Student: The site on this target, a Tsi6 domain-containing protein from Pseudomonas, is mostly helical and mixes greasy side chains with charged ones. How can a nanobody cover the hydrophobic surface while giving the polar groups partners?

The target sequence is: MITIRSTQMDALQRERYLKYARRLVPEVQNSCSVMVQAETENTLLEKILLNLQQAEQYGLFEDRHTKVFVECCFLLGADFHLQPDINKVLNSEGLTADMKVFQMLKKIDASFI

The starting nanobody is: QVQLVESGGGLVQPGGSLRLSCAASGFTSVIISMGWYRQAPGKQRELVARFIRWGLTNYADSVKGRFTISGDNAKNTVYLQMNSLKPEDTAVYYCNARAVTSPGSSELYDYWGQGTQVTVSS

The predicted pose of the binder on its target:
């Protein structure tokens, strides 16, 4: 039972993860339309899955945090999170996910003018 | 052709209110944030308020509690509600939009409006 549960939990987690990513496809098509209008749904799904994996590595798991991260990837480029000030915030062990997203957005905004 | 058009400026008595609007047009890329700056005669241009597309706002300390920025980046429009106006708020107010330079780029470029005069005087 325990061994079977571990394998079944991985498959259930992957299925739920894919469900979320598929739900994000139309949301990204709406919110990022100019950036993604030439993409197929399958191409968008693949990119969203990679963005979600990256968000998880930064400790972002909840929909409200991961949706913002995914949108930033499409709007600012897939590597936006590697900019030094942004990357430092995302890798901070002392920040909650809420604070990571808040501080990340402040860094994006602070690069104006 | 990119354009930012401000409106809503004018003459108002101290304690009065004004609402500024800025409409952006001609953008082929995505606007990430919009905001308001002001410049009084003989002074440097300073930030008043900004609105980033995910709903985050930022205000200069001198206007907190009196001014409110709002908008819809999908409609490329931003508003500044200015309440409890003081003579020191007198300035030309400029709309700014910060947008990506091309699809998929992380580089941002600033666009500026022509400005609208706000005068707070008796």
């Amino acid at each position: 039972m325990i061994t079977i549960r571990s394998t079944q939990m991985d498959a259930l987690q992957r299925e739920r993860y894919l469900k979320y990513a598929r739900r994000l496809v139309p949301e990204v098509q709406n919110s990022c339309s100019v950036m993604v209008q030439a993409e197929t749904e399958n191409t968008l799904l693949e990119k969203i899955l990679l963005n979600l994996q990256q968000a998880e590595q930064y400790g972002l798991f909840e929909d409200r945090h991961t949706k913002v991260f995914v949108e930033c990837c499409f709007l600012l480029g897939a590597d936006f999170h590697l900019q030094p000030d942004i990357n430092k915030v995302l890798n901070s062990e002392g920040l909650t996910a809420d604070m990571k997203v808040f501080q990340m957005l402040k860094k994006i905004d602070a690069s104006f003018i | 052709q990119v354009q930012l058009v401000e409106s809503g400026g004018g003459l108002v008595q101290p304690g009065g209110s004004l609402r500024l609007s800025c409409a952006a047009s001609g953008f082929t890329s995505v606007i990430i944030s919009m905001g308001w700056y002001r410049q009084a005669p003989g002074k440097q241009r300073e930030l008043v308020a900004r609105f980033i597309r995910w709903g985050l706002t930022n205000y200069a300390d001198s206007v907190k509690g009196r001014f409110t920025i709002s908008g819809d980046n999908a409609k490329n429009t931003v508003y500044l509600q200015m309440n409890s106006l003081k003579p020191e708020d007198t300035a030309v107010y400029y709309c700014n939009a910060r947008a990506v330079t091309s699809p998929g780029s992380s580089e941002l470029y600033d666009y500026w409006g022509q400005g609208t005069q706000v005068t707070v005087s008796s």

Tutor: We can follow that through a series of variants. All structures and binding effects here are computed, and only experiments could confirm them. Numbering runs sequentially along each chain, without an antibody scheme, and each variant is built on and compared with the best design so far.

Student: What does leucine in place of Ile52, in the binder's CDR2 loop, do?

Tutor: Predicted binding is about the same. Isoleucine rests against the target's Asp109, whereas leucine touches its Leu105. The two isomers seem to trade one contact for a comparable one, and Ile52 stays.

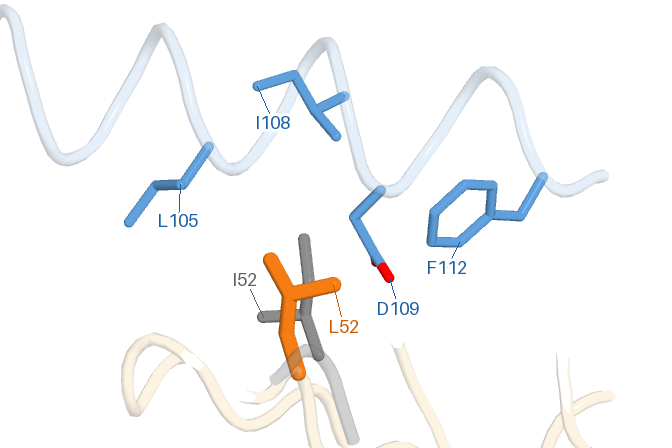
Leucine in place of Ile52 near the target's Leu105 and Asp109, with the old side chain gray, the new one orange and target residues blue. Dashes in these pictures mark polar contacts in a single prediction; the text counts only contacts that most of the models share.

Student: And tyrosine in place of Arg53, next door?

Tutor: Predicted binding is weaker. Arginine lies against the target's Leu75 and hydrogen-bonds to the backbone of its Ser31. Tyrosine keeps the packing but loses the bond, perhaps because a rigid ring cannot follow the path of arginine's flexible chain.

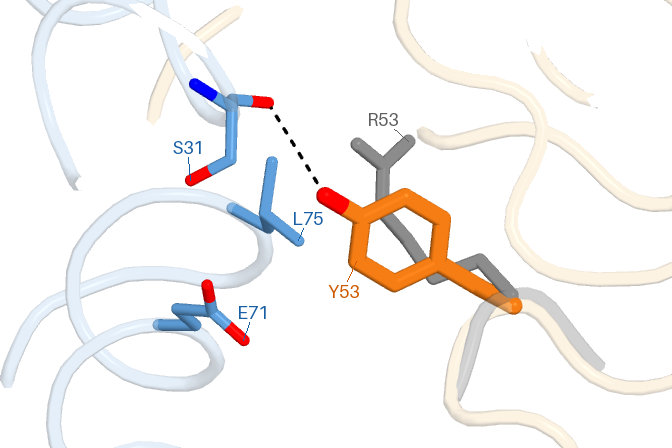
Tyrosine in place of Arg53, with the target's Ser31, Glu71 and Leu75.

Student: What about histidine in place of Arg53?

Tutor: Predicted affinity falls sharply. No reliable bound arrangement emerges, so there are no new contacts to interpret. Histidine is shorter and mostly uncharged, and both ring substitutions fit the idea that this position benefits from arginine's reach or charge. Arg53 remains.

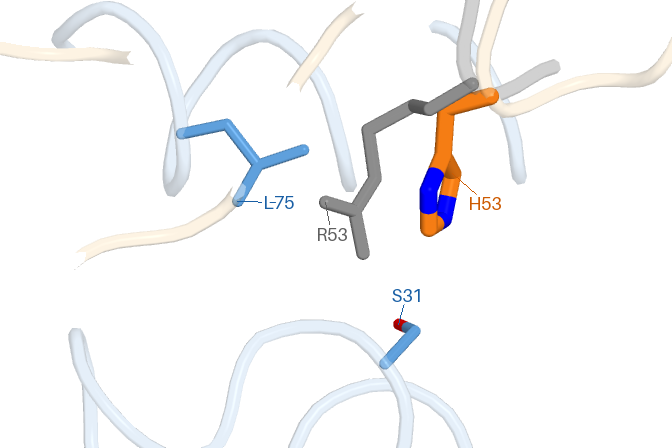
Histidine in place of Arg53, with the target's Ser31 and Leu75.

Student: In CDR3, how does arginine in place of Leu108 fare?

Tutor: It brings a predicted gain. Leucine only grazes the target's Leu76, while arginine hydrogen-bonds to the target's Ser111 and packs against its Phe112. The binder's Ile32 and Val100 now meet that ring too. A long chain with a polar tip plausibly suits a spot where a hydroxyl sits beside an aromatic group. This becomes the best design so far.

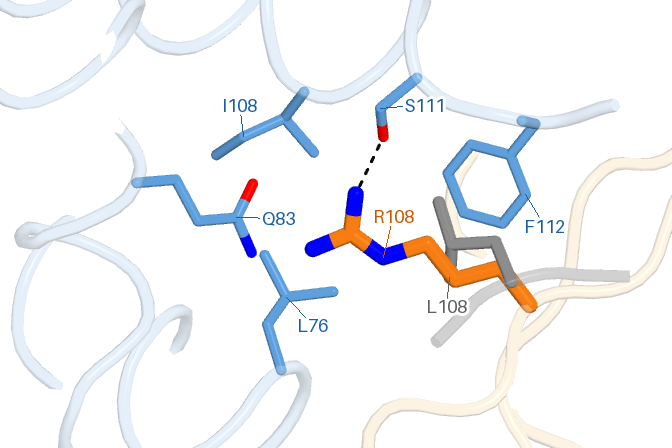
Arginine in place of Leu108, with the target's Leu76, Ser111 and Phe112.

Student: What happens with isoleucine in place of Asn58, in CDR2?

Tutor: Predicted affinity rises. Asparagine has no lasting contact, but isoleucine leans on the target's Lys106, and the binder's Arg50 regains its packing against the target's Asp109. Lysine has a hydrocarbon stem beneath its charge, which may explain why a greasy neighbor suits it. Ile58 is carried forward.

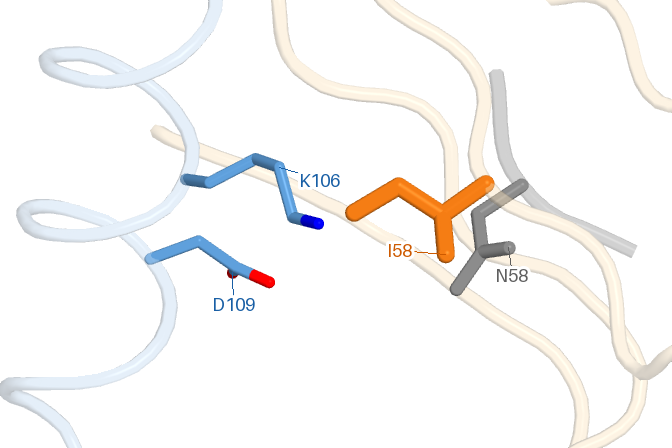
Isoleucine in place of Asn58, with the target's Lys106 and Asp109.

Student: And leucine in place of Ile32, in CDR1?

Tutor: This variant is less likely to bind, by the model. Isoleucine touches the target's Leu75, Leu76 and Phe112. Leucine misses Leu76, and the binder's Arg98 stops packing on the target's Asp109. Since the side chains are equally large, the position of the branch probably matters. Ile32 is retained.

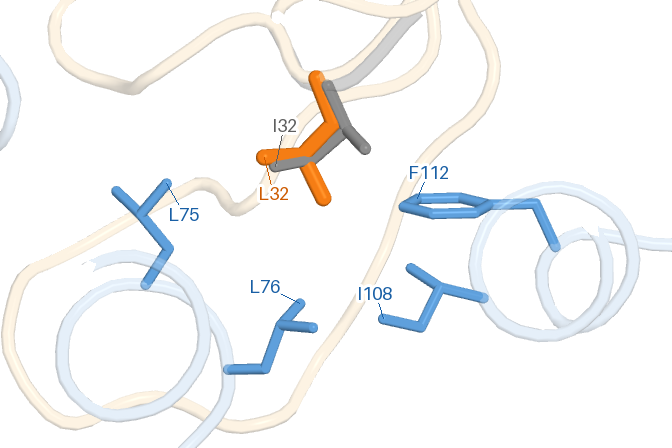
Leucine in place of Ile32, with the target's Leu75, Leu76 and Phe112.

Student: Suppose we combine phenylalanine in place of Leu56 and threonine in place of Ile58, in CDR2, with proline in place of Ala99, in CDR3?

Tutor: The result is a predicted loss. Phenylalanine keeps leucine's contacts with the target's Phe102 and Leu105 and adds its Val101. Threonine gives up the target's Lys106, and proline, like alanine, hardly meets its Phe112. New backbone hydrogen bonds form from CDR3, but the binder's Arg53 and Arg98 lose packing. No single substitution can be blamed, and none is kept.

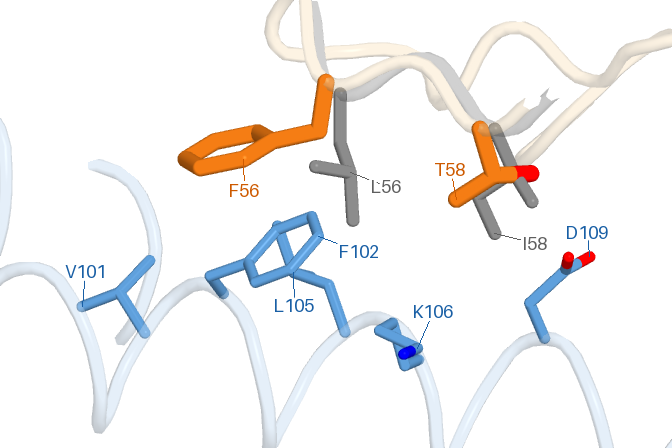
Phenylalanine in place of Leu56 and threonine in place of Ile58, with the target's Val101, Phe102, Leu105 and Lys106.

Student: What does arginine in place of Ser102 do in CDR3?

Tutor: Predicted affinity is essentially unchanged. Either side chain only brushes the target's Met35, so the extra length and charge apparently find no partner. Serine stays.

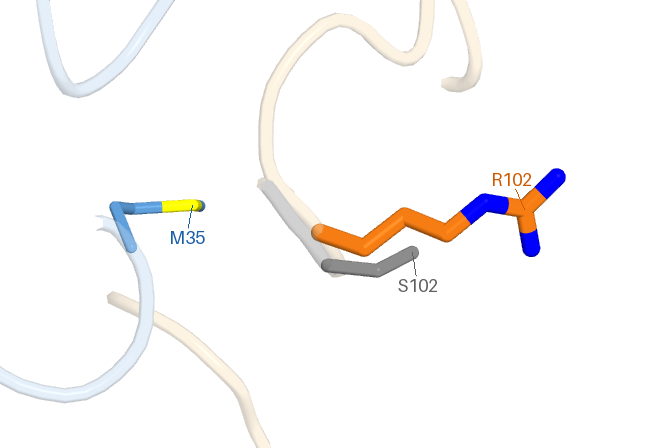
Arginine in place of Ser102, with the target's Met35.

Student: And arginine in place of Ser102 together with aspartate in place of Val30, in CDR1, and aspartate in place of Ser105, in CDR3?

Tutor: Predicted affinity is lower. Like valine, the binder's Asp30 contacts the target's Val34, Met35 and Leu75. It also reaches the target's Cys32 and hydrogen-bonds to the backbone from its Ser33 to Met35. The binder's Asp105 loses serine's faint touch on the target's Leu76, and the arginine still just skims Met35.

Because that arginine makes little difference alone, suspicion falls on the aspartates. Pulling a carboxylate out of water into greasy surroundings may cost more than new hydrogen bonds repay. The variant is set aside.

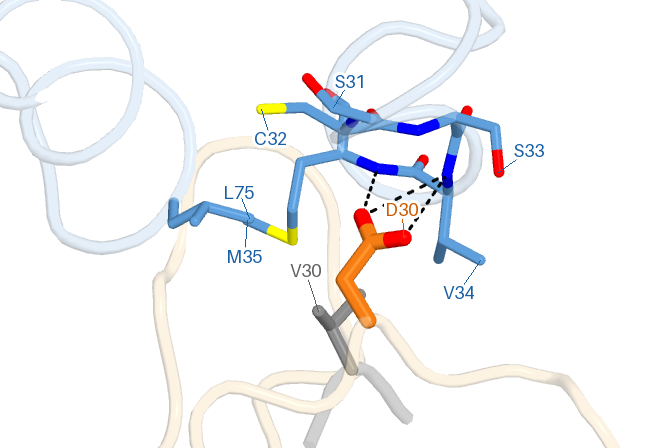
Aspartate in place of Val30, with the target's Cys32, Ser33, Val34, Met35 and Leu75.

Student: How about asparagine in place of Thr28, in CDR1, with serine in place of Thr101 and glycine in place of Pro103, in CDR3?

Tutor: Predicted binding is stronger. The new contacts at these positions do not explain it: binder residues 28 and 101 remain marginal to the target's Val34 and Met35, respectively, and glycine loses proline's packing on Met35. Elsewhere, the binder's Val100 gains the target's Leu75 and the binder's Ser102 gains Val34, while its Arg53 and Arg98 each shed some packing. A more flexible CDR3 may settle differently, but the credit belongs to the whole set, which forms the new best design so far.

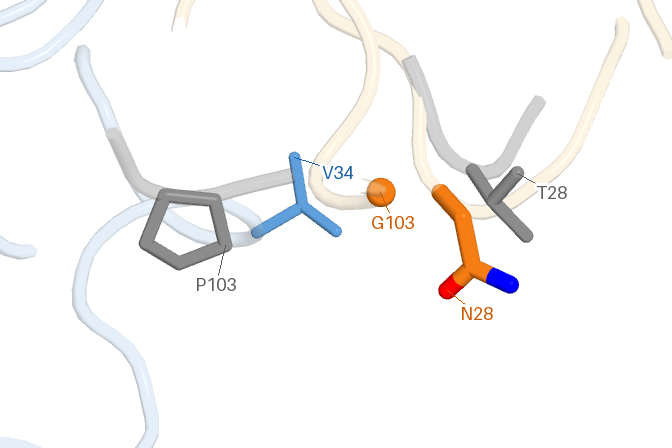
Glycine in place of Pro103 and asparagine in place of Thr28, with the target's Val34 and the old binder laid onto the new pose.

Student: What of proline in place of Ser106, also in CDR3?

Tutor: Predicted binding holds about level. Serine touches the target's Leu76, and proline's nonpolar ring adds its Leu75. However, the binder's Arg53 loses its hydrogen bond to the target's Ser31, so the effects may cancel. The proline is not adopted.

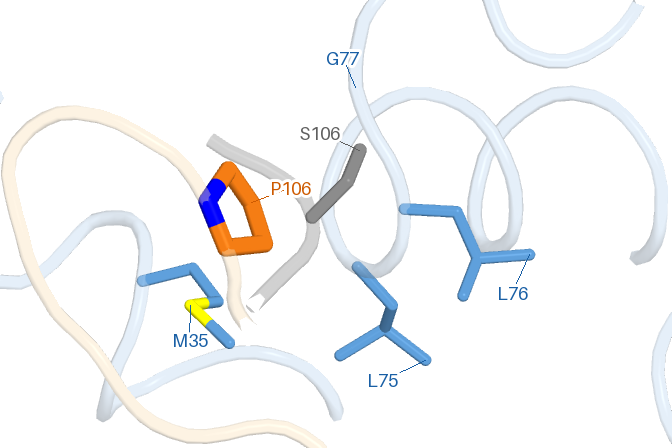
Proline in place of Ser106, with the target's Leu75 and Leu76.

Student: And proline in place of Ile52, in CDR2?

Tutor: That gives a large predicted loss. Isoleucine's packing on the target's Asp109 dwindles to a slight touch. Leucine is tolerated here without that contact, so the likelier problem is that proline, with its constrained backbone and missing amide hydrogen, distorts the loop carrying the binder's Arg53 and Trp54. Isoleucine stays.

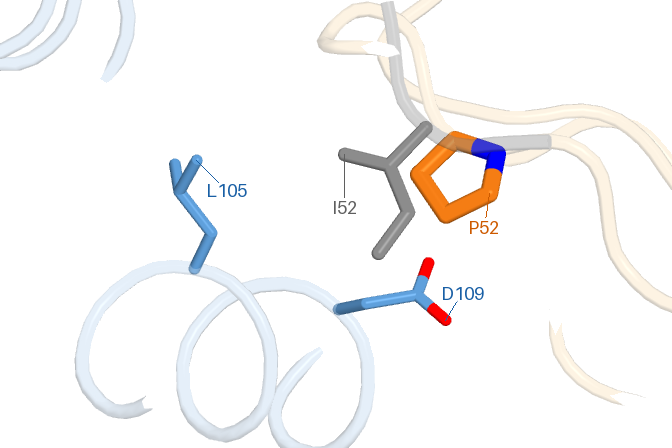
Proline in place of Ile52, with the target's Leu105 and Asp109.

Student: What comes of serine in place of Asp110, in CDR3?

Tutor: There is no clear change in predicted affinity. Aspartate scarcely reaches the target's Ile113, whereas serine hydrogen-bonds to its backbone. The binder's Arg108 also picks up the target's Leu76, Gln83 and Ile113. These extra contacts bring no evident benefit, perhaps because water satisfies the polar groups equally well, and Asp110 is retained.

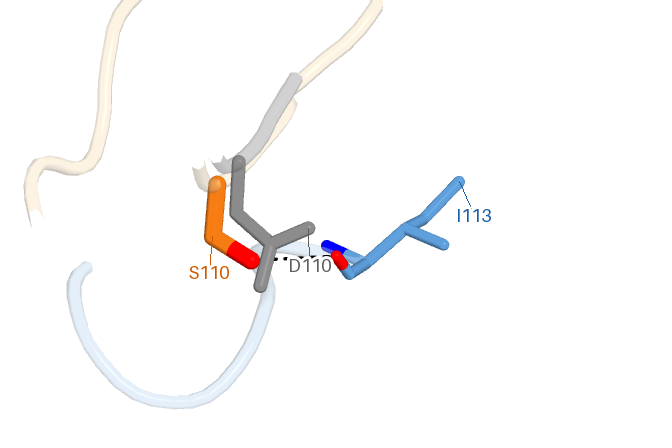
Serine in place of Asp110, with the target's Ile113.

Student: What if CDR3 goes back to leucine in place of Arg108?

Tutor: Predicted affinity falls. Leucine packs on the target's Leu76 but gives up both its Ser111 and its Phe112, and the binder's Ile32, Arg98 and Val100 each lose some packing. This supports the inference that Arg108 helps seat its neighbors as well as making its own contacts, and it stays.

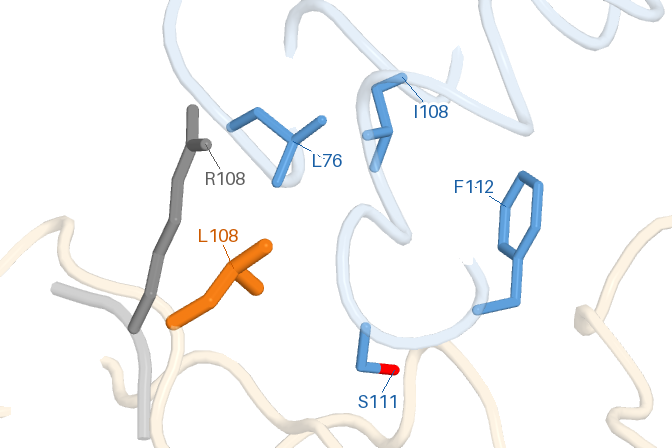
Leucine in place of Arg108, with the target's Leu76, Ser111 and Phe112.

Student: How does glycine in place of Arg98, near the base of CDR3, turn out?

Tutor: The variant is about as likely to bind, by the model. Arginine forms a salt bridge and a backbone hydrogen bond with the target's Asp109 and packs on its Phe112, while glycine keeps only a glancing contact with that ring. Added packing by the binder's Val30, Arg53 and Leu56 may compensate, or the salt bridge may be worth little in water. Arg98 stays, though it appears dispensable.

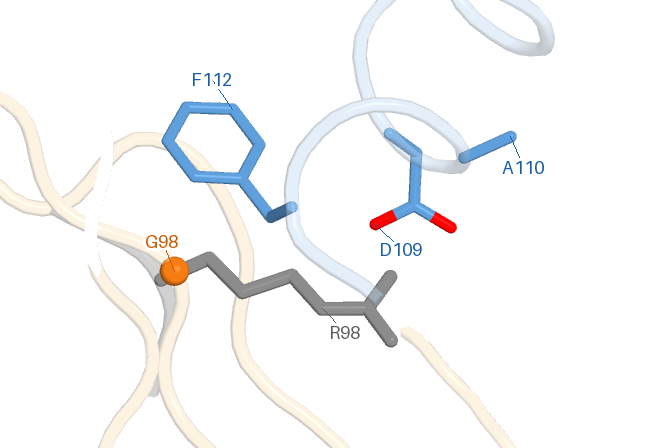
Glycine in place of Arg98, with the target's Asp109 and Phe112.

Student: And phenylalanine in place of Trp54, in CDR2?

Tutor: Predicted binding weakens. Tryptophan packs against the target's Val68, Glu71, Cys72, Leu75 and Leu105, and hydrogen-bonds to Glu71. The smaller phenylalanine loses Cys72 and Leu75 and has no ring NH to donate. The pocket seems to suit both the breadth and the polar edge of tryptophan, which is kept.

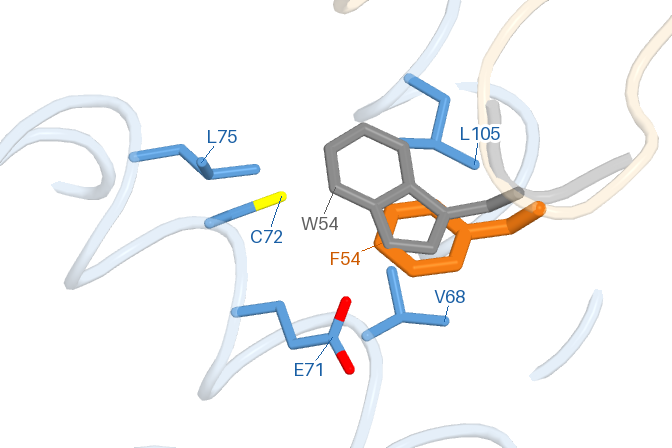
Phenylalanine in place of Trp54, with the target's Val68, Glu71, Cys72, Leu75 and Leu105.

Student: What about leucine in place of Ser101, in CDR3?

Tutor: Predicted affinity hardly moves. Both residues sit at the fringe of the target's Met35, so the added hydrocarbon probably covers little. Serine remains.

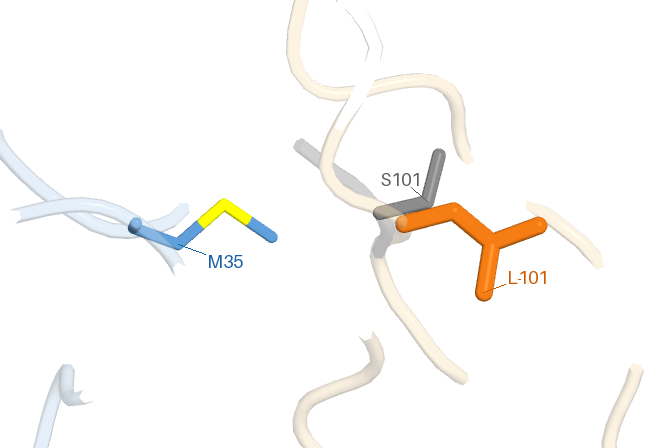
Leucine in place of Ser101, with the target's Met35.

Student: Take leucine in place of Arg53, in CDR2, with glycine in place of Val100 and aspartate in place of Ser102, in CDR3. What follows?

Tutor: Predicted binding is much weaker, and the model finds no convincing way to seat the binder. The original residues bond to the target's Ser31, pack on its Leu75 and Phe112, and touch its Val34, respectively. Losing Arg53 is a plausible cause, given the other variants there, but the effects cannot be separated. None of the set is kept.

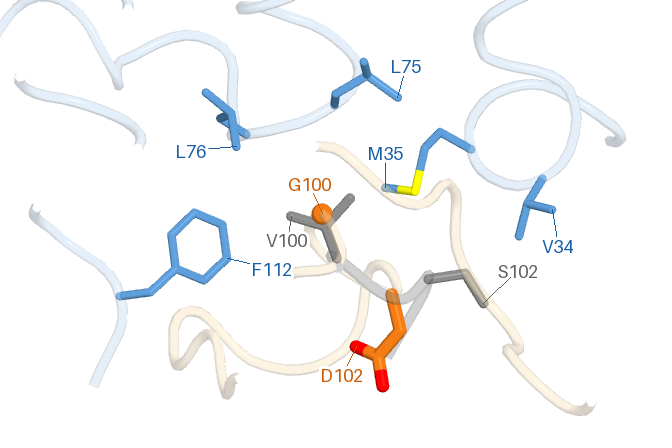
Glycine in place of Val100 and aspartate in place of Ser102, with the target's Val34, Leu75 and Phe112.

Student: What if CDR3 has glycine in place of Arg98, proline in place of Ser106 and serine in place of Asp110 together?

Tutor: Predicted binding is much the same, as with each alone. Glycine gives up the bonds to the target's Asp109, proline spreads from its Leu76 onto Leu75 and Gly77, and serine merely brushes its Phe112. Contacts shift without a net benefit, so the best design so far stands.

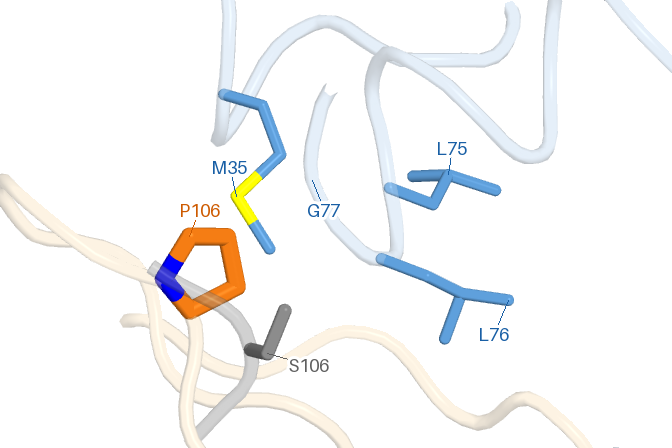
Proline in place of Ser106, with the target's Leu75, Leu76 and Gly77.

Student: Which design comes out best overall?

Tutor: The one that adds Asn28, Ile58, Ser101, Gly103 and Arg108 to the starting nanobody. Its predicted binding is far stronger than at the start, and its interface is modelled with confidence.

Its sequence is: QVQLVESGGGLVQPGGSLRLSCAASGFNSVIISMGWYRQAPGKQRELVARFIRWGLTIYADSVKGRFTISGDNAKNTVYLQMNSLKPEDTAVYYCNARAVSSGGSSERYDYWGQGTQVTVSS

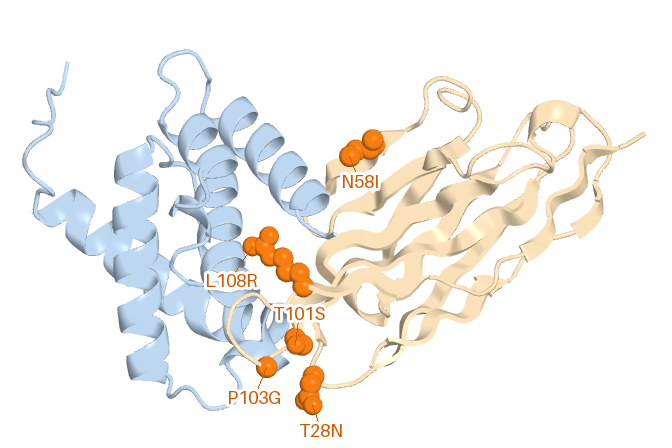
The whole final complex, with the target pale blue, the binder pale orange and the side chains that differ from the start as orange spheres.

Student: So what does this target want from a binder?

Tutor: The predictions favor a hydrophobic center with long polar side chains around it. At binder position 54, they favor tryptophan, filling the pocket beside the target's Leu75 and bonding to its Glu71. The binder's branched Ile32 and Val100 cover the target's Leu75 and Phe112. Arginine is preferred at binder position 53, reaching the target's Ser31 backbone, and at 108, meeting its Ser111 and Phe112. Isoleucine beats asparagine at binder position 58, although its contact with the target's Lys106 does not persist in the final model.

The binder's Arg50 and Arg98 both pair with the target's Asp109, but Arg98 is replaceable and Arg50 is untested. Binder positions 101, 102, 106 and 110 tolerate the single substitutions tried. The predictions argue against proline at 52, rings at 53, a smaller aromatic at 54, leucine at 32 or 108 and, less certainly, acidic side chains beside the target's hydrophobic patch.